Designing a minibinder against an SRPBCC family protein from Acidobacteriota

Target sequence: MTSIKTATASLPISAEALYTFLADLSKHRAFLEPAAMSFQGTADAHSYVIEVMGMKMPQELVAKTRTPGQLVSLVPGAKKMFDHELRFEIAAAGAGSTLRLVDEADIPMMMQMMGAEKLLQGQLDTALARIQELAANGGLA

Starting binder: MSERRKAALKLAEALLEFLEKHGELLRELGLEGSIEAAARFVERQAGLSEPIFKVENAEEDVERYIEELRS

Predicted starting complex, target first:
């Protein structure tokens, strides 16, 4: 089990607004594309294909825990490549908020040998940066 | 067993586990290129000069290779 986490970022929107955006999994397209191919989603689940070291890997994630203003967590659906839990950790910070992404992952040995941990770290960091950009530009609605 | 042989065995065993757990899903989704990428990675890391794992028969080919490394 590997814990992969981003830095904590400050966002110029309330924790409640950030939570409302993140709790609807269909909206995750906005920060997962273009890396996420063939994205499909509902409020409660989404699926897409990502590329890891030349391997196209299907992903299906479903909401596990949604605590208003504090947490959205996702776990794999039925067609999983590995077990993991992705957490969007939210906190209020004055009129704004903070956000950190954490992925607790059981990465297969083959993928570990091919460098999947570093790539996953990069994907989380990119997702966070895109969420920050959207928050700054009013794109989280 | 030499360090190179031990390393090759470890790689081959990881590839077989990956194929056994995920091979069917990847083929079902038309993602055989992912099987090829993993196979080529293992061949390169094991020091093989030519491909020996056919995408169509990857599990069987890897099992045969493991038996060779263990004998």
């Amino acid at each position: 089990m590997t814990s992969i986490k981003t830095a904590t970022a400050s966002l110029p929107i309330s924790a409640e607004a950030l939570y409302t955006f993140l709790a609807d999994l269909s909206k995750h397209r906005a920060f997962l594309e273009p890396a996420a191919m063939s994205f499909q989603g509902t409020a409660d689940a989404h699926s897409y294909v990502i590329e890891v070291m030349g391997m196209k890997m299907p992903q299906e994630l479903v909401a596990k825990t949604r605590t208003p203003g504090q947490l959205v967590s996702l776990v794999p659906g039925a067609k999983k490549m590995f077990d993991h839990e992705l957490r969007f950790e939210i906190a209020a910070a004055g009129a704004g908020s903070t956000l950190r992404l954490v992925d607790e992952a059981d990465i297969p040995m083959m993928m570990q040998m091919m460098g999947a941990e570093k790539l996953l770290q990069g994907q989380l960091d990119t997702a966070l940066a895109r969420i920050q950009e959207l928050a700054a530009n009013g794109g989280l609605a | 067993m030499s360090e190179r042989r031990k390393a090759a065995l470890k790689l081959a065993e990881a590839l077989l586990e990956f194929l056994e757990k995920h091979g069917e899903l990847l083929r079902e989704l038309g993602l055989e290129g992912s099987i090829e990428a993993a196979a080529r990675f293992v061949e390169r890391q094991a020091g093989l000069s030519e491909p020996i794992f056919k995408v169509e028969n990857a599990e069987e080919d890897v099992e045969r290779y493991i038996e060779e490394l263990r004998s």

Every structure and binding outcome we discuss comes from computational prediction, and none is a measurement.

1. We begin with p.Phe18Ile and p.Ser34Asp in the binder: a probable large impairment. Phe18, in the first helix, originally rests against the target's Met55, Met57 and Met110. Ser34, in the second, touches target Met55 and hydrogen-bonds to the backbone of Lys56. The variant cannot be placed reliably, and this step alone cannot separate the lost ring from the added charge.

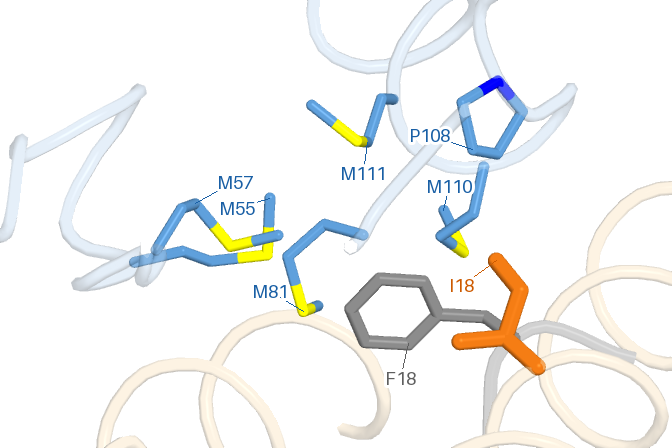
The p.Phe18Ile replacement, laid onto the earlier pose near target Met55, Met57 and Met110, with the old side chain gray, the new one orange and target residues blue. Each close-up shows one of several predicted models, with close polar atoms joined by dashes; a bond that most other predictions lack is treated as absent in the text.

2. For the p.Ala37Arg variant, we'd expect binding to be weaker than that of the best design so far. Ala37, in the second helix, only grazes target Gly54, Met55 and Met114. Arginine lies against Gly54 and Met55 and hydrogen-bonds to the Met53 backbone. Burying a charge among methionines may cost more than these contacts return.

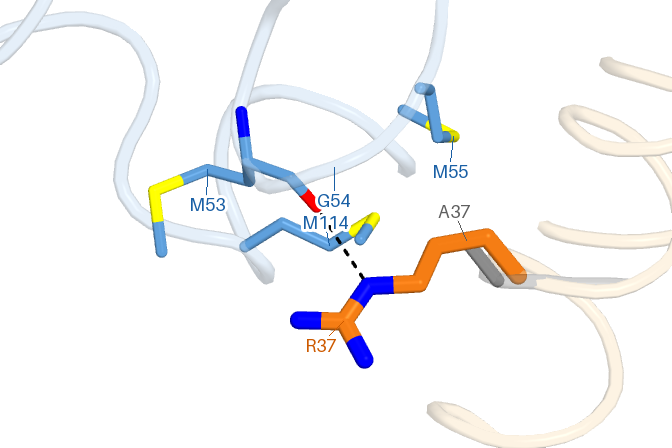
The p.Ala37Arg replacement beside target Met53, Gly54 and Met55.

3. For the binder carrying p.Ser34Asp alone, the predicted association is strongly disfavored. Serine's contacts with target Met55 and Lys56 give way to an uncertain placement, perhaps because a carboxylate is poorly suited to a methionine surface. This replacement suffices for a loss like that in step 1, so we still cannot judge isoleucine at position 18.

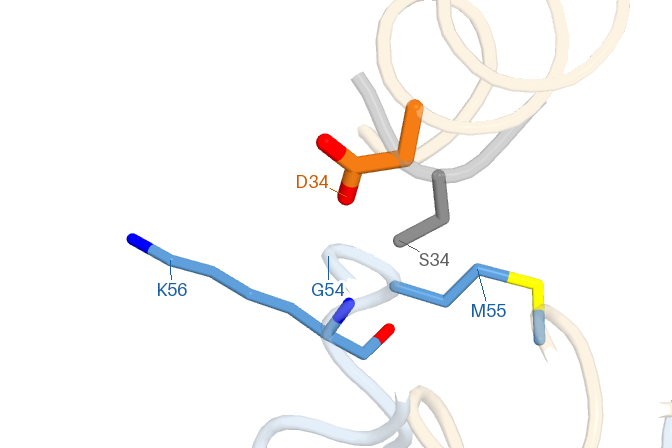
The p.Ser34Asp replacement, laid onto the earlier pose beside target Gly54, Met55 and Lys56.

4. Next is p.Leu25Lys, in the first helix: probably a wash. Leucine touches Lys79 and Met81 in a target loop, while lysine finds no lasting partner. Elsewhere, binder Phe18 trades target Met55 for Met111, binder Glu28 loses its salt bridge to Lys79, and binder Leu29 leaves Pro58. Leucine apparently contributes little at position 25.

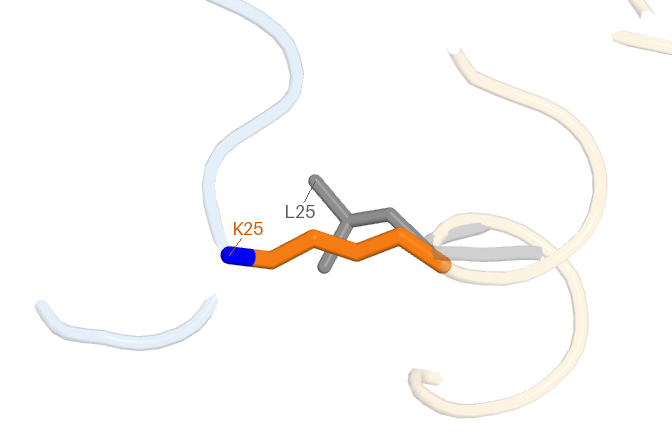
The p.Leu25Lys replacement, with the old binder laid onto the new pose and no target residue close enough to draw.

5. With p.Leu29Val, we'd expect much weaker binding. Leu29, late in the first helix, leans on target Pro58, and the valine variant has no dependable bound arrangement. Valine branches close to the backbone and is a poor helix former, which may matter, though the contacts do not establish the cause.

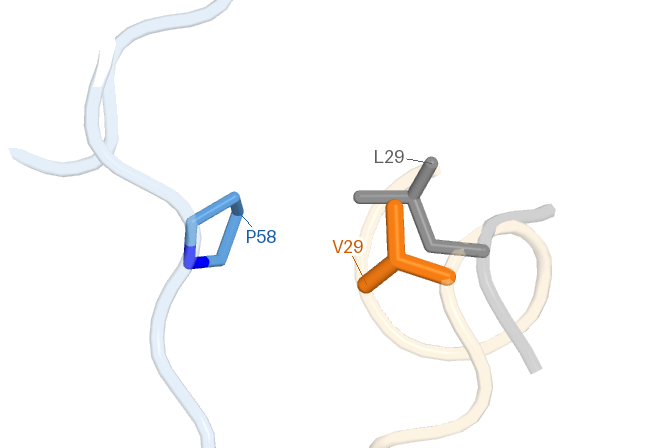
The p.Leu29Val replacement, laid onto the earlier pose beside target Pro58.

6. For p.Ser34Met, the predicted association is favored over that of the best design so far, and we carry it forward. Methionine keeps the contact with target Met55 but gives up the hydrogen bond to Lys56. Binder Phe18 shifts from Met55 toward Met81, Pro108 and Met111, while binder Leu29 and Leu31 slip away from Pro58 and Lys56, respectively. A flexible, nonpolar side chain seems to suit this methionine-rich strand better than serine or aspartate.

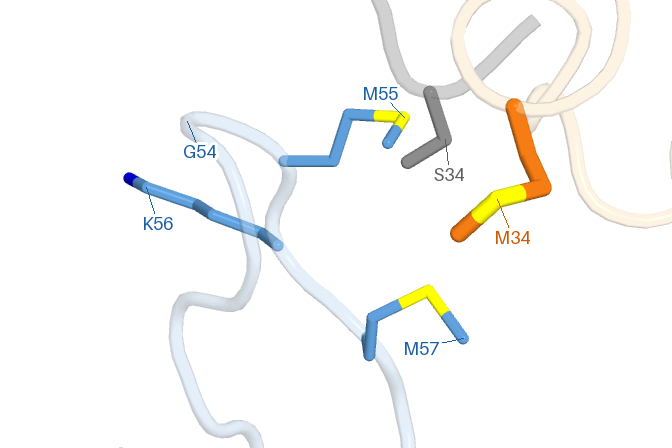
The p.Ser34Met replacement beside target Met55, Lys56 and Met57.

7. Now we pair p.Phe18Leu with p.Ala38Asp: a probable severe impairment. Phe18 sits among target Met81, Pro108, Met110 and Met111, and Ala38, in the second helix, meets Met110 and Met114. The variant's position on the target is unresolved. Either removing the ring or pressing a charge against methionines could be responsible.

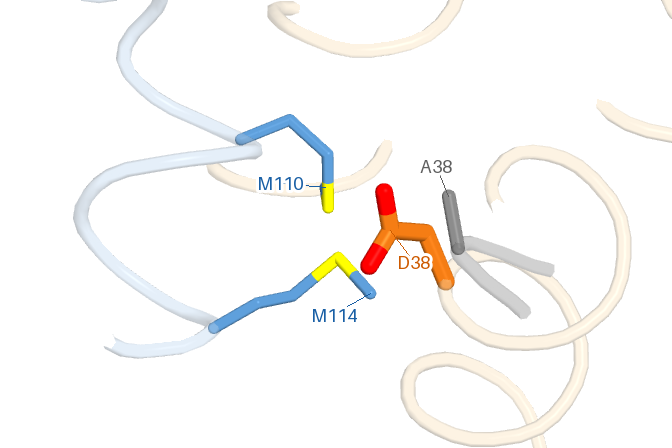
The p.Ala38Asp replacement, laid onto the earlier pose beside target Met110 and Met114.

8. For the p.Leu15Lys variant, we'd expect binding to be far weaker. Leu15, in the first helix, nestles against target Met110, and with lysine no convincing complex emerges. Lysine is tolerated at position 25, but here its charge probably intrudes on the hydrophobic center of the interface.

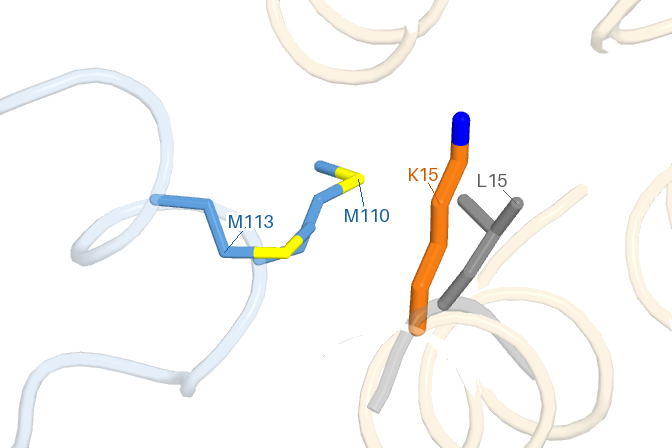
The p.Leu15Lys replacement near target Met110 and Met113.

9. For the binder carrying p.Leu25Tyr and p.Leu29Glu, the modelled association is favored, and this becomes the best design so far. Leu25 by now touches only target Lys79, whereas tyrosine spreads across Lys79, Lys80 and Met81. Leu29 merely brushes Pro58 and Lys79, whereas glutamate lies along Lys79 and takes over the salt bridge from binder Glu28. Both look chemically suitable, but this step cannot divide the credit.

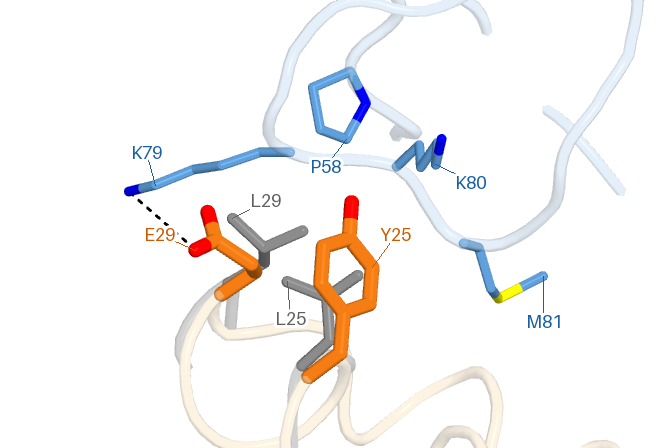
The p.Leu25Tyr and p.Leu29Glu replacements near target Pro58, Lys79, Lys80 and Met81.

10. Then comes p.Glu29Ala: probably no real change, so we keep glutamate. Alanine loses the salt bridge to target Lys79 and makes no persistent contact. The bridge thus seems dispensable, which points to tyrosine as the source of the previous gain. Since small alanine is tolerated, valine's trouble in step 5 may reflect its branching, although the surrounding binder has since changed.

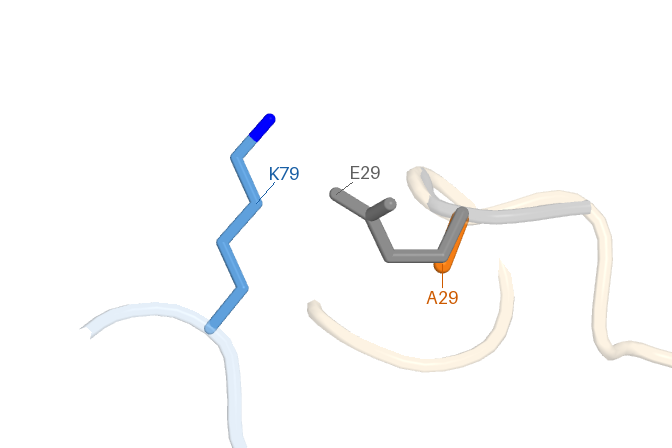
The p.Glu29Ala replacement beside target Lys79.

11. With p.Arg5Glu, we'd expect binding on par with the best design so far, and arginine stays. Neither side chain, early in the first helix, holds on to the target, which presumably explains why reversing the charge matters so little.

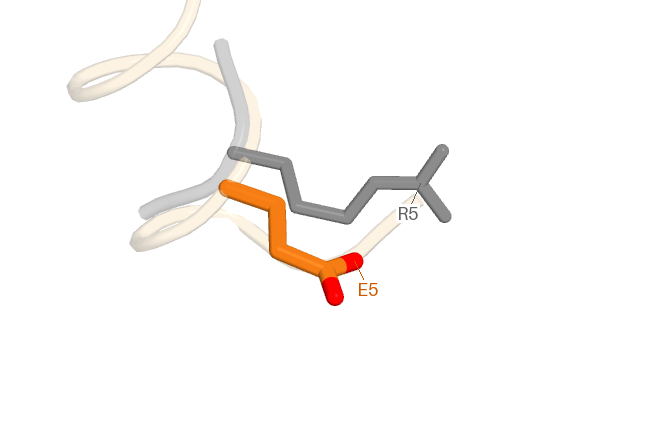
The p.Arg5Glu replacement, with no target residue close enough to draw.

12. For p.Phe41Val, the predicted association is disfavored. Phe41, in the second helix, covers target Met113 and Met114, while valine reaches only Met113. Binder Leu11 and Ala38 pick up Met113 and Met114, respectively, but binder Ala14 loses Met113, His22 loses Pro108 and Tyr25 loses Lys80. The broad ring seems to fit this target helix in a way that its neighbors cannot make up for.

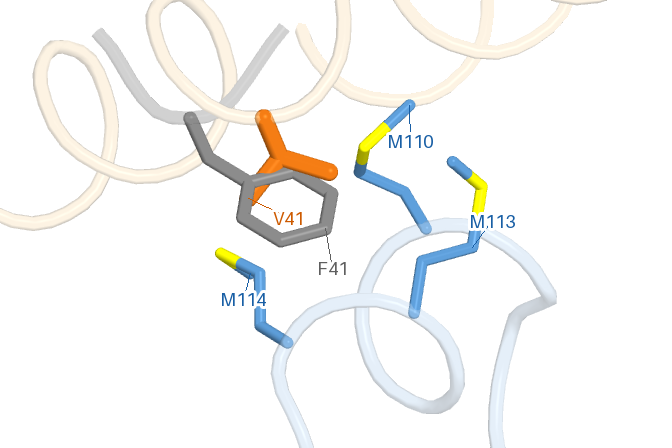
The p.Phe41Val replacement beside target Met110, Met113 and Met114.

13. We turn to p.Phe18Gly: a probable major impairment. The side chain that bridges target Met81, Pro108, Met110 and Met111 disappears, and the binder no longer settles in a trustworthy position. Here position 18 changes alone, so the loss belongs to it. Glycine likely leaves a cavity and may also loosen the helix.

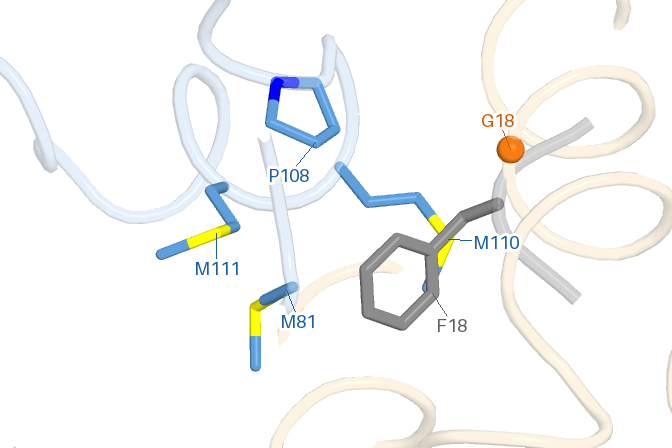
The p.Phe18Gly replacement, shown with target Met81, Pro108, Met110 and Met111.

14. For the variant with p.Tyr25Leu and p.Leu26Met, we'd expect much weaker binding. Leucine at 25 only skims target Lys80, where tyrosine spans Lys79 through Met81. Methionine at 26 drops leucine's contact with Met81. Binder Phe18 also loses Met81, although binder Met34 gains Met111. The hold on the target loop appears to slacken, but we cannot assign that to one replacement.

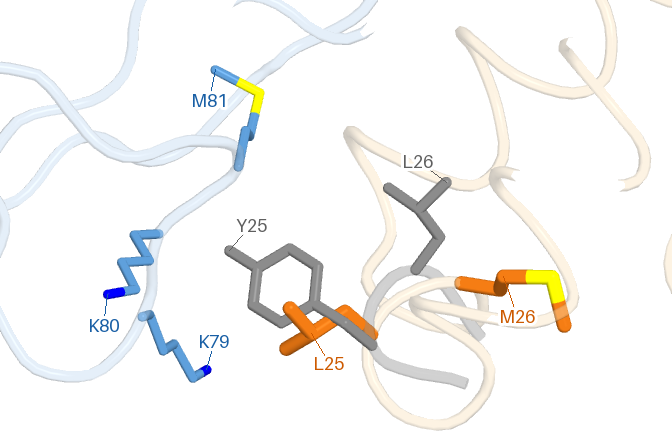
The p.Tyr25Leu and p.Leu26Met replacements near target Lys79, Lys80 and Met81.

15. For the binder carrying p.Tyr25Met, the computed association is disfavored relative to the best design so far. Methionine makes only glancing contact with target Lys80 and Met81. This isolates tyrosine's contribution. Its flat ring probably lies across the loop's methionine and the nonpolar stems of its lysines better than the aliphatic alternatives do.

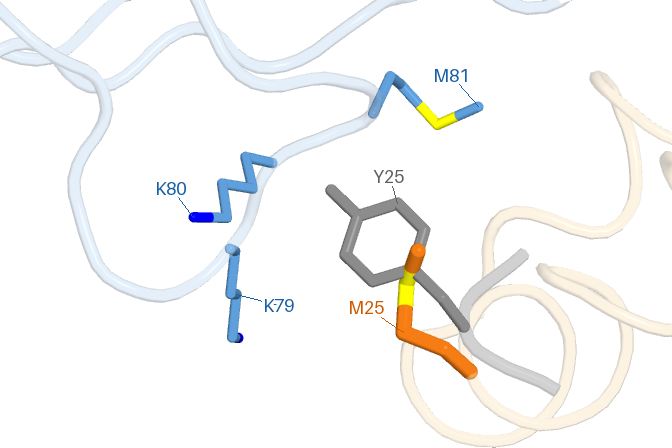
The p.Tyr25Met replacement beside target Lys79, Lys80 and Met81.

16. Next, p.His22Gln, in the first helix: a probable improvement, which we carry forward. Like histidine, glutamine hydrogen-bonds to the backbone of target Met81 and touches Met81 and Pro108. Binder Phe18 and Leu26 actually lose Met81, so the contacts do not explain the gain. The flexible amide may make the same bond with better geometry.

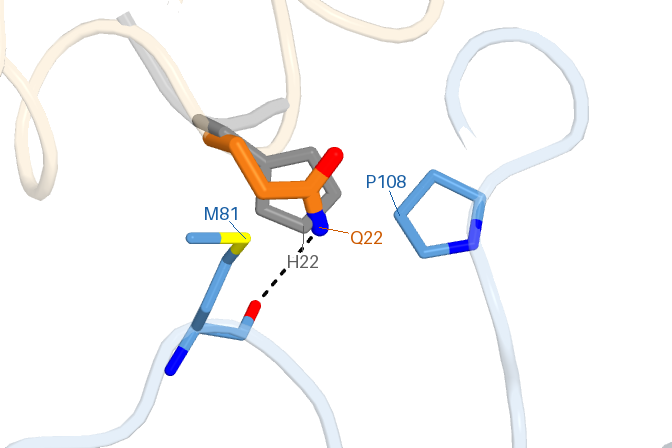
The p.His22Gln replacement beside target Met81 and Pro108.

17. With p.Gln22Phe and p.Leu31Gln, we'd expect weaker binding. Phenylalanine still touches target Met81 and Pro108 but cannot make the hydrogen bond. Leu31, in the second helix, rests on target Met57 and Pro58, which glutamine scarcely reaches. Binder Phe18 and Leu26 regain Met81 and Glu29 leans on Lys79, while Ala14 loses Met109 and Met110. The missing bond, the thinner nonpolar contact, or both could explain the result.

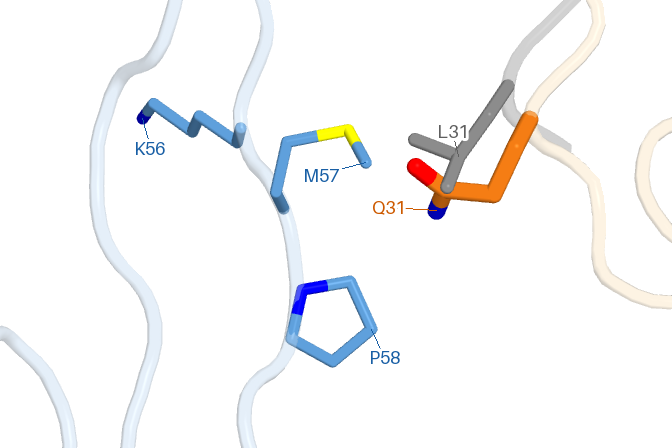
The p.Leu31Gln replacement beside target Lys56, Met57 and Pro58.

The best design overall is that of step 16, which combines p.His22Gln, p.Leu25Tyr, p.Leu29Glu and p.Ser34Met. It is predicted to bind far better than the starting design, with a confidently modelled interface.

Final binder: MSERRKAALKLAEALLEFLEKQGEYLREEGLEGMIEAAARFVERQAGLSEPIFKVENAEEDVERYIEELRS

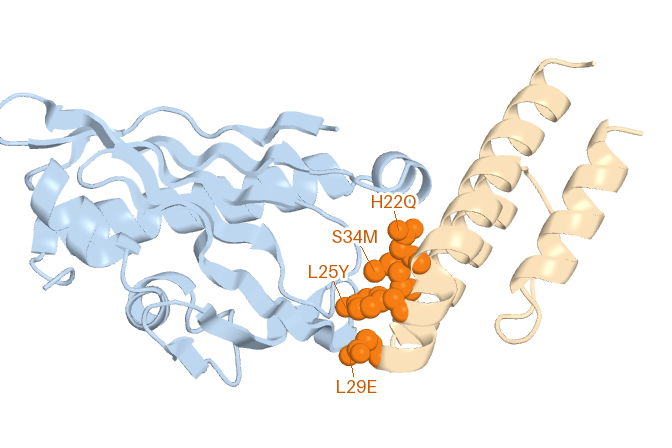
The whole final complex, with the target pale blue, the binder pale orange and side chains that differ from the start as orange spheres.

So what does this target want? The predictions favor a nonpolar face against its methionine-rich helix, Met109 through Met114. On the binder, that means leucine at 15 and phenylalanines at 18 and 41, with Ala14, Ala38 and Val42, none of them tested alone, filling in around them. Against the target's Met53 to Pro58 stretch, they favor a flexible hydrophobic residue such as methionine at binder position 34, with Leu31 alongside. At the target's Lys79 to Met81 loop, they favor tyrosine at binder position 25 and glutamine at 22, hydrogen-bonded to the Met81 backbone.

The salt bridge from binder position 29 appears optional, and position 5 accepts either charge. The predictions argue against lysine at 15, aspartate at 34 and arginine at 37, all of which bring charge to methionine surfaces. They also disfavor valine at 29 and giving up the rings at 18, 25 or 41.